# Design review: a nanobody against a Methylobacterium DUF3572 protein

The target is a DUF3572 family protein from an unclassified Methylobacterium, and the sequence used may represent just one domain of it.

Target sequence: MNRKSLQDDGSTRATAADHNLAVDVLGWMVADEDRLFPFLNATGLSPEDVRASLSDPAFLVGVLDHVMGDEPVLLACAQGLDIKPERIAAAWRRLSPQQSDEF

Starting nanobody (VHH): QVQLVETGGGLVQAGGSLRLSCAASGSTSSVVFYGWFRQAPGKEREFVATIGRRSGSTYYADSVKGRFTISRDNGKNMVYLQMHSLKPEDTAIYYCAAFAPSPEIRGSLDAYWGQGTQVTVSS

Co-folded model of the target and the binder:
Amino acid sequence: MNRKSLQDDGSTRATAADHNLAVDVLGWMVADEDRLFPFLNATGLSPEDVRASLSDPAFLVGVLDHVMGDEPVLLACAQGLDIKPERIAAAWRRLSPQQSDEF
Amino acid sequence: QVQLVETGGGLVQAGGSLRLSCAASGSTSSVVFYGWFRQAPGKEREFVATIGRRSGSTYYADSVKGRFTISRDNGKNMVYLQMHSLKPEDTAIYYCAAFAPSPEIRGSLDAYWGQGTQVTVSS
């Protein structure tokens, strides 16, 4: 059984790599209070809650929403992670509910 | 690793003032922000105030806005909480905290706590 064959065509479905990228973006964000505090305030989470939220897909989508909503931050994040900004945007689209195949 | 030592707690009459100090040492360059939290008997620990290590941006719980001021001395790794107009309901153990990115768990923060200092506000 070929578990990866359905995703070789430039898949629109989120992958484990997209999830891992979202976690890496969060790691970059928590290193800077000016990026972290606005996000925590908007979500109502305390700094203590960040670890517990790592397993919540909605939390990770919220991290990408924050970065995607501020182009200078997106470009700095891409540079800091040594990836292209398009990779972050693609992960954001695949992980976001509004980019899913929902009805 | 970050070590935090609070001083300045004590007994004060309502309406009085008190200044708490917190000395930070160790790997302080990794700290993103410092904070003060408090825990009254029989209650959960609650947020009081935070200050960013680089920016100095401050945030306060509504219950202390206008009465408490968090500040820091960049050159000495000191964090302060100046408290005015103290009320009996401010009675608690006050904890200094530092938050830094976790080296073990990507995307997480490590929290470092001091031992706490007692503030008691009498009527």

The site spans a mostly helical stretch from Asn20 to Leu54, mixing nonpolar residues such as Val30, Leu36, Phe37 and Pro47 with an acidic run of Asp32, Glu33 and Asp34. Numbering is sequential along each chain and follows no antibody scheme.

All structures and outcomes were computed, by comparing predicted interfaces, and none was measured. Each round was judged against the current lead, initially the starting nanobody.

## 1. Position 99

With threonine in place of Phe99 in the binder's CDR3, the design ranked lower. The phenyl ring had rested on the target's Pro47, whereas the variant could not be placed reliably. Aromatic rings stack well against proline, and the short, polar threonine probably could not supply that surface. Phe99 stayed.

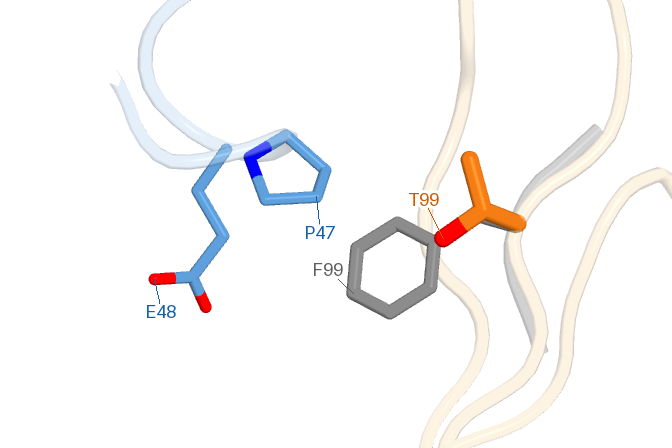
Threonine in place of Phe99, overlaid on the earlier pose by target Pro47 and Glu48, with the old side chain gray, the new one orange and target residues blue. Here and below, any dashes link polar atoms that lie close in one sampled model; a bond that most other predictions lack is treated as absent in the text.

## 2. Positions 107 and 109

Arginine in place of Gly107, together with isoleucine in place of Leu109, was predicted to destabilize the complex. In CDR3, Gly107 had grazed the target's Val23, Leu26, Gly27, Val30, Val50 and Leu54, while Leu109 lay against Val30, Leu36 and Pro47. No dependable pose emerged. A long, charged side chain may not fit those close, nonpolar surroundings, but isoleucine's different branching could also have mattered. Neither swap was kept.

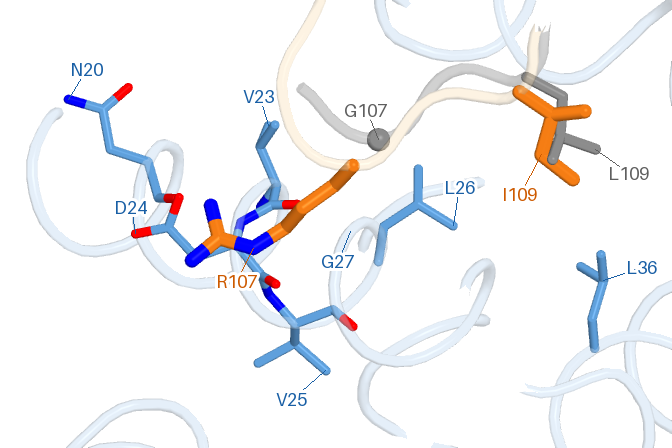
The swaps at 107 and 109, overlaid on the earlier pose, with target Asn20, Val23 to Gly27 and Leu36.

## 3. Position 33

The modelled interface deteriorated with tryptophan in place of Phe33 in the binder's CDR1. Phenylalanine had sat against the target's Leu36, Phe37 and Pro47, and the variant's position was uncertain. Tryptophan is also aromatic, so its greater bulk is the likelier problem. The current lead was unchanged.

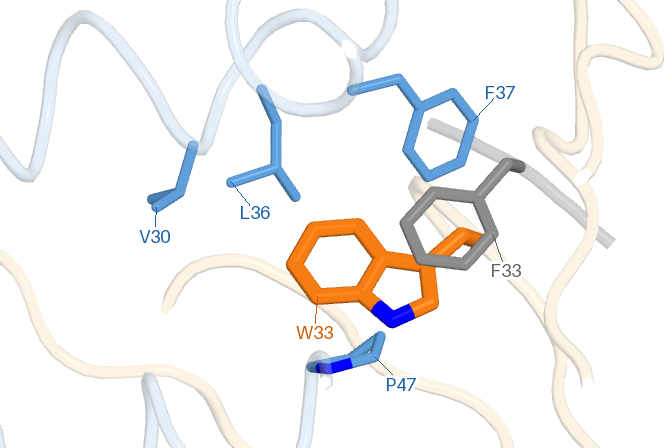
Tryptophan in place of Phe33, with target Val30, Leu36, Phe37 and Pro47.

## 4. Position 106

Tyrosine in place of Arg106 in CDR3 ranked lower. The arginine had lain along the target's Val23 and formed a salt bridge with Asp24. Tyrosine offers nonpolar surface but no positive charge, which may be why the variant found no convincing placement. Arg106 was retained.

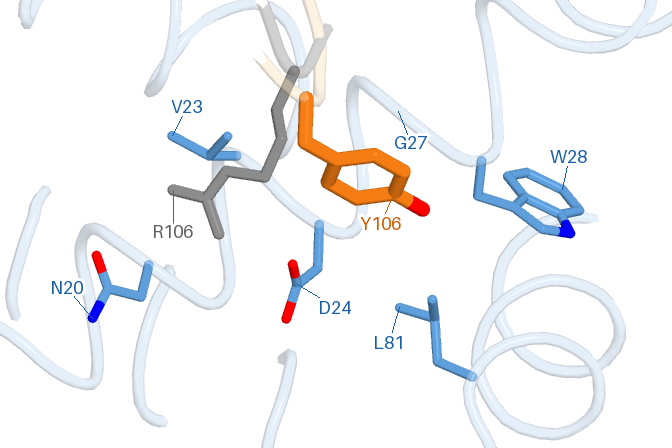
Tyrosine in place of Arg106, with target Asn20, Val23, Asp24, Gly27, Trp28 and Leu81.

## 5. Positions 53 and 54

This round put histidine in place of Arg53 and tyrosine in place of Arg54 in CDR2, and was predicted to destabilize the complex. Both arginines had made backbone hydrogen bonds to the target's Glu33, and the variant had no trustworthy pose. Such bonds need no particular side chain, so a change in loop shape or the loss of positive charge near the acidic run is only a possible explanation. Both swaps were dropped.

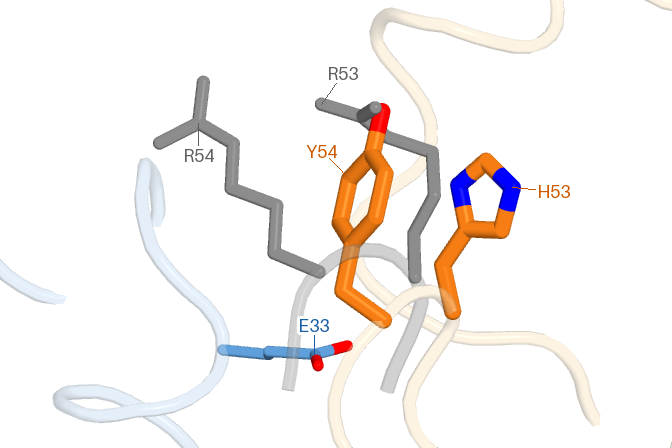
Histidine in place of Arg53 and tyrosine in place of Arg54, with target Glu33.

## 6. Positions 52 and 101

Valine in place of Gly52 and leucine in place of Pro101 gave a design that ranked lower. Gly52 in CDR2 had only brushed the target's Glu33, and Pro101 in CDR3 had touched Ala31. The variant's placement was unresolved. Replacing glycine or proline can reshape a loop, but the two effects could not be separated, and neither swap went forward.

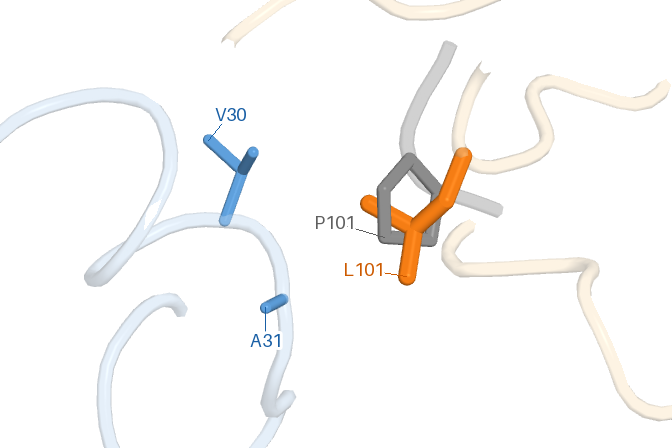
Leucine in place of Pro101, with target Val30 and Ala31.

## 7. Positions 55 and 106

With aspartate in place of Ser55 and phenylalanine in place of Arg106, the modelled interface deteriorated. Ser55 in CDR2 had hydrogen-bonded to the target's Glu33 through both backbone and side chain, and Arg106 had paired with Asp24. No reliable pose remained. Adding negative charge beside Glu33 or removing Asp24's partner could each account for this. The current lead stood.

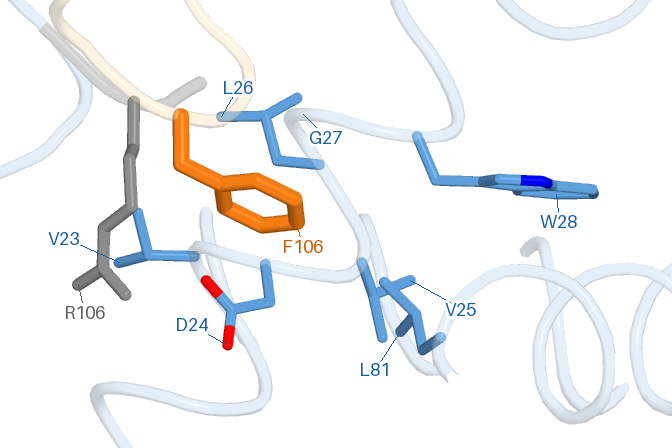
Phenylalanine in place of Arg106, overlaid on the earlier pose, with target Val23 to Trp28 and Leu81.

## 8. Position 54

Histidine in place of Arg54, on its own, ranked lower. The original contact was a backbone hydrogen bond to the target's Glu33, and the variant could not be positioned with confidence. That contact alone does not explain the result, though histidine, like tyrosine in round 5, is largely uncharged and may suit the acidic surface less well. Arg54 stayed.

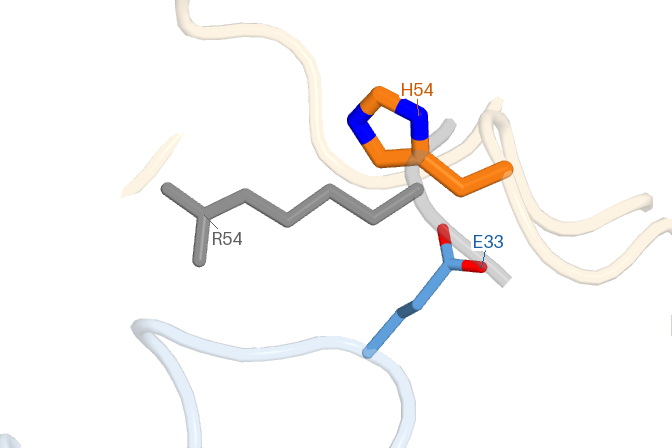
Histidine in place of Arg54, with target Glu33.

## 9. Position 52

Glutamate in place of Gly52 was predicted to destabilize the complex. Glycine had made glancing contact with the target's Glu33, and the variant had no settled pose. Charge repulsion is plausible, as is a simple lack of room, which would also fit the valine in round 6. The swap was discarded.

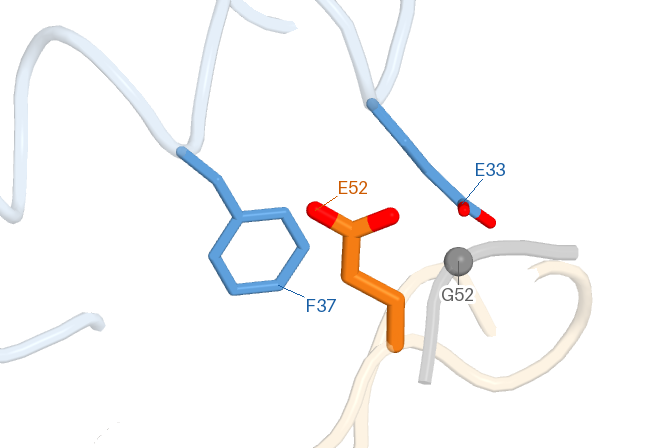
Glutamate in place of Gly52, with target Glu33 and Phe37.

## 10. Positions 105 and 109

The design ranked lower with threonine in place of Ile105 and proline in place of Leu109. These CDR3 residues had lain against the target's Arg51 and its Val30, Leu36 and Pro47, respectively, but the variant's pose was unreliable. Both swaps reduce nonpolar surface, and proline also constrains the backbone, so either may have contributed. Neither was adopted.

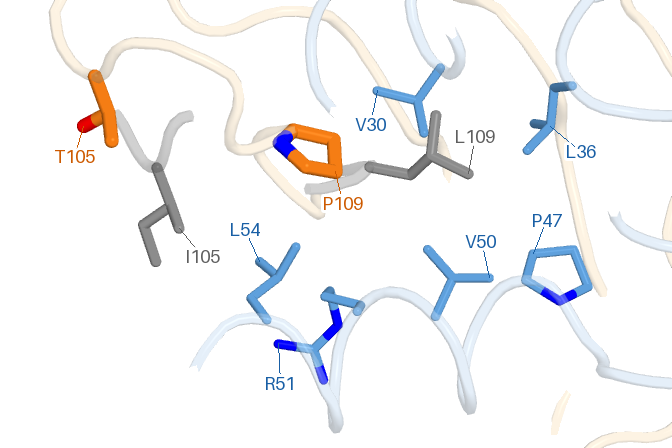
Threonine in place of Ile105 and proline in place of Leu109, with target Val30, Leu36, Pro47, Val50, Arg51 and Leu54.

## 11. Position 101

With methionine in place of Pro101, the modelled interface improved greatly. Proline had touched only the target's Ala31, while methionine reached Val30 as well, plausibly because its long, flexible side chain could follow the helix surface. Elsewhere, the binder's Phe37 met the target's Pro47, its Thr50 met the target's Phe37, and its Arg106 hydrogen-bonded to the backbone of Asn20. Some of the gain may therefore reflect a wider resettling. This became the current lead.

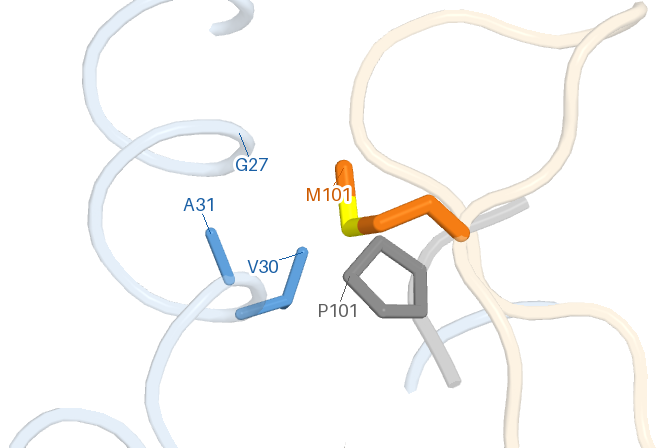
Methionine in place of Pro101, with target Gly27, Val30 and Ala31.

## 12. Position 32

Alanine in place of Val32 in CDR1 ranked far lower. Valine had pressed against the target's Asp32, and the variant lacked a credible pose. A lone methyl group was probably too small to maintain that packing or support the loop. The Met101 design remained the current lead.

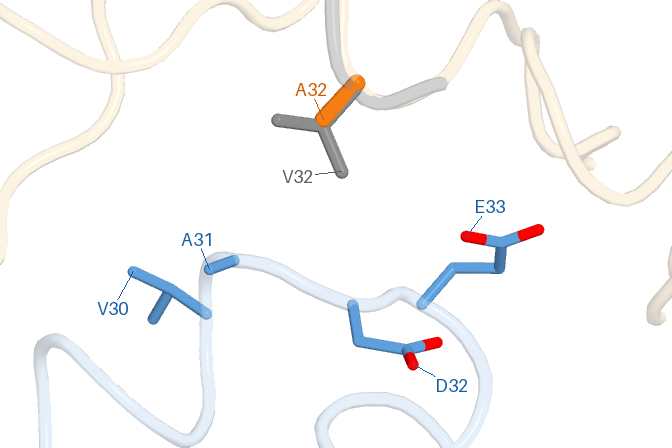
Alanine in place of Val32, overlaid on the earlier pose, with target Val30, Ala31, Asp32 and Glu33.

## 13. Positions 32 and 57

Isoleucine in place of Val32, combined with asparagine in place of Ser57, was predicted to stabilize the complex. The contact at binder position 32 moved from the target's Asp32 to Ala31. In CDR2, serine had hydrogen-bonded to Asp34, whereas asparagine bonded to both Glu33 and Asp34 and leaned on the target's Phe37.

Nearby, the binder's Phe47 traded the target's Phe37 for Ser46 and Pro47, and its Thr50 also reached Pro47. The binder's Phe33 lost touch with Glu33, and its Phe37 with Pro47. Extra nonpolar bulk and a longer hydrogen-bonding side chain could both have helped, but neither was tested alone. Both entered the current lead.

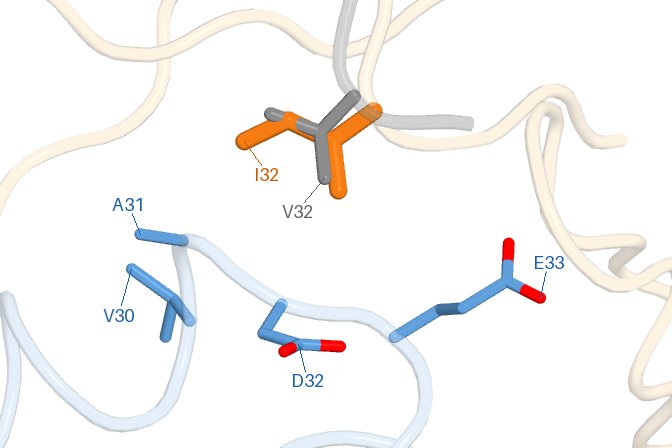
Isoleucine in place of Val32, with target Val30, Ala31, Asp32 and Glu33.

## 14. Position 101

Proline in place of Met101, restoring the original residue, ranked higher. The position gave up the target's Val30 and kept Ala31. The binder's Ile32 shifted from Ala31 to Glu33, and its Phe33 gained Glu33 and Leu40, while its Phe47 left Pro47 and its Thr50 left the target's Phe37.

Set beside round 11, this suggests that the preference at 101 depended on the rest of the binder. With Ile32 and Asn57 present, proline's rigidity may have been worth more than methionine's reach. Pro101 was carried forward.

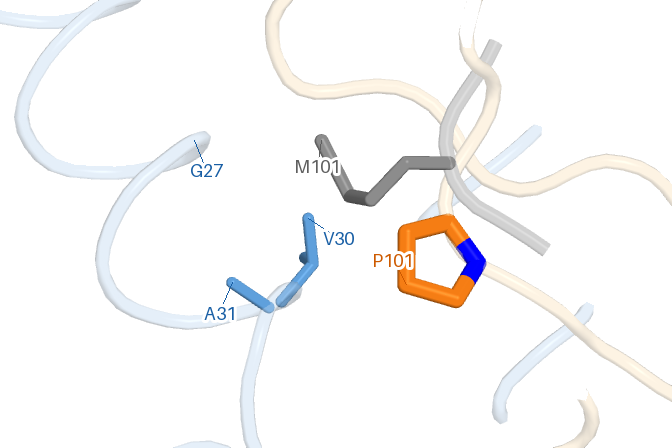
Proline in place of Met101, with target Gly27, Val30 and Ala31.

## 15. Position 55

The modelled interface deteriorated sharply with lysine in place of Ser55. Lysine kept the backbone bond to the target's Glu33, lay against Glu33 and Asp34, and formed a salt bridge with Asp34, but serine's side-chain hydrogen bond to Glu33 disappeared. Although the binder's Gly56 gained a backbone bond to Glu33, its Ile32 slid back to Ala31 and its Phe33 lost Glu33 and Leu40. The new charge pair apparently could not make up for the small hydroxyl and the surrounding packing. Ser55 stayed.

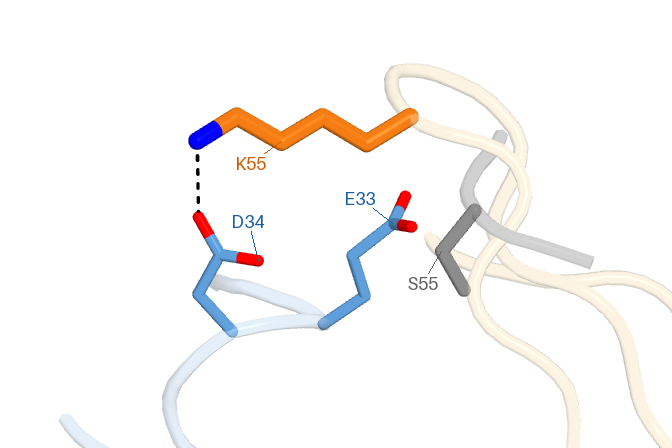
Lysine in place of Ser55, with target Glu33 and Asp34.

## 16. Positions 56 and 99

Leucine in place of Gly56 and isoleucine in place of Phe99 ranked far lower. Gly56 in CDR2 had skimmed the target's Glu33, while leucine made no consistent contact. Isoleucine kept the target's Pro47 but lost phenylalanine's contact with Glu48. The binder's Phe33 also left Glu33, its Phe37 left Ser46, and its Tyr59 lost a hydrogen bond to the backbone of Gly44. Losing the ring, as in round 1, or straining the CDR2 turn could be responsible. Both swaps were dropped.

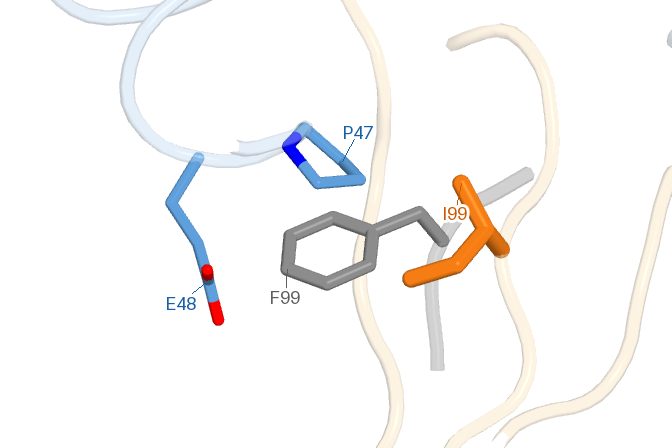
Isoleucine in place of Phe99, with target Pro47 and Glu48.

## 17. Positions 57 and 106

Leucine in place of Asn57 and phenylalanine in place of Arg106 were together predicted to destabilize the complex severely. Asn57 had rested on the target's Phe37, and Arg106 had lain against Val23 and Asp24, forming a salt bridge with the latter. The variant could not be placed reliably. The missing charge would fit rounds 4 and 7, although leucine beside the acidic run may share the blame. Neither swap was kept.

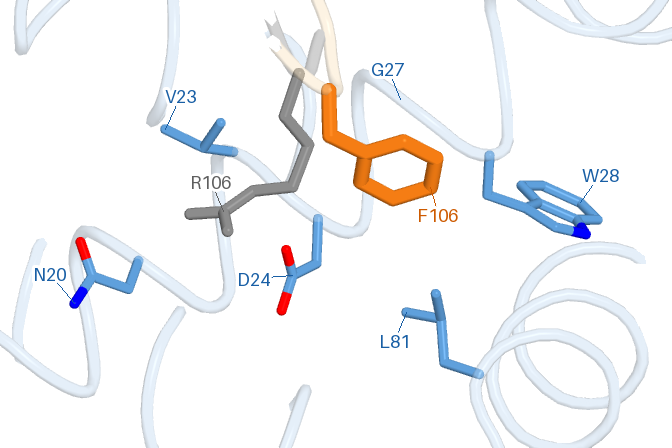
Phenylalanine in place of Arg106, with target Asn20, Val23, Asp24, Gly27, Trp28 and Leu81.

## The resulting design

The best design came from round 14. It ranked far higher than the start and had a confidently predicted interface, yet differed only by isoleucine in place of Val32 and asparagine in place of Ser57.

Final sequence: QVQLVETGGGLVQAGGSLRLSCAASGSTSSVIFYGWFRQAPGKEREFVATIGRRSGNTYYADSVKGRFTISRDNGKNMVYLQMHSLKPEDTAIYYCAAFAPSPEIRGSLDAYWGQGTQVTVSS

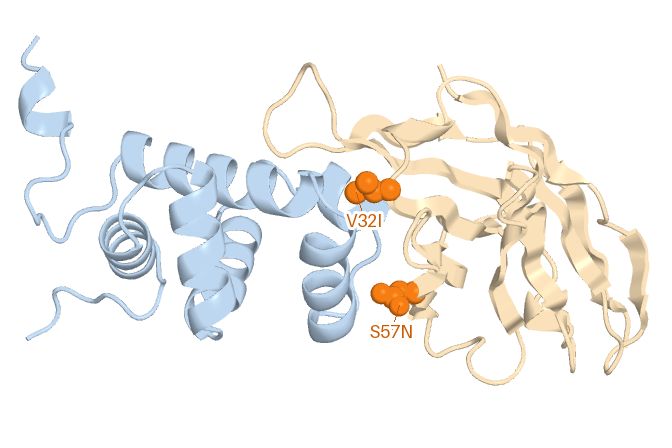
The whole final complex, with the target pale blue, the binder pale orange and the side chains that differ from the start as orange spheres.

## What this target wants from a binder

The predictions favor nonpolar cover around the target's Pro47. The binder's Phe33 spanned Leu36, Phe37, Leu40 and Pro47, its Phe99 covered Pro47 and Glu48, and its Leu109 lay against Val30, Pro47, Val50 and Arg51. Size appeared to matter, since tryptophan at 33 and threonine at 99 each ranked lower.

At the acidic run, they favor a CDR2 that hydrogen-bonds to Glu33 through the backbone of residues 53 to 55 and the hydroxyl of Ser55. Positive charge suited position 54, where arginine paired with the target's Asp32 and Asp34 in the final model, and position 106, where it paired with Asp24. Binder Ile32 and Asn57 were favored as a pair, with proline preferred at 101 in their presence.

The predictions argue against shrinking binder position 32, putting aromatics at 54 or 106, and placing glutamate at 52 or lysine at 55, where even a new salt bridge accompanied a far lower rank. Replacing Gly56, Gly107 or Leu109 also looked unfavorable, though that evidence came only from paired swaps.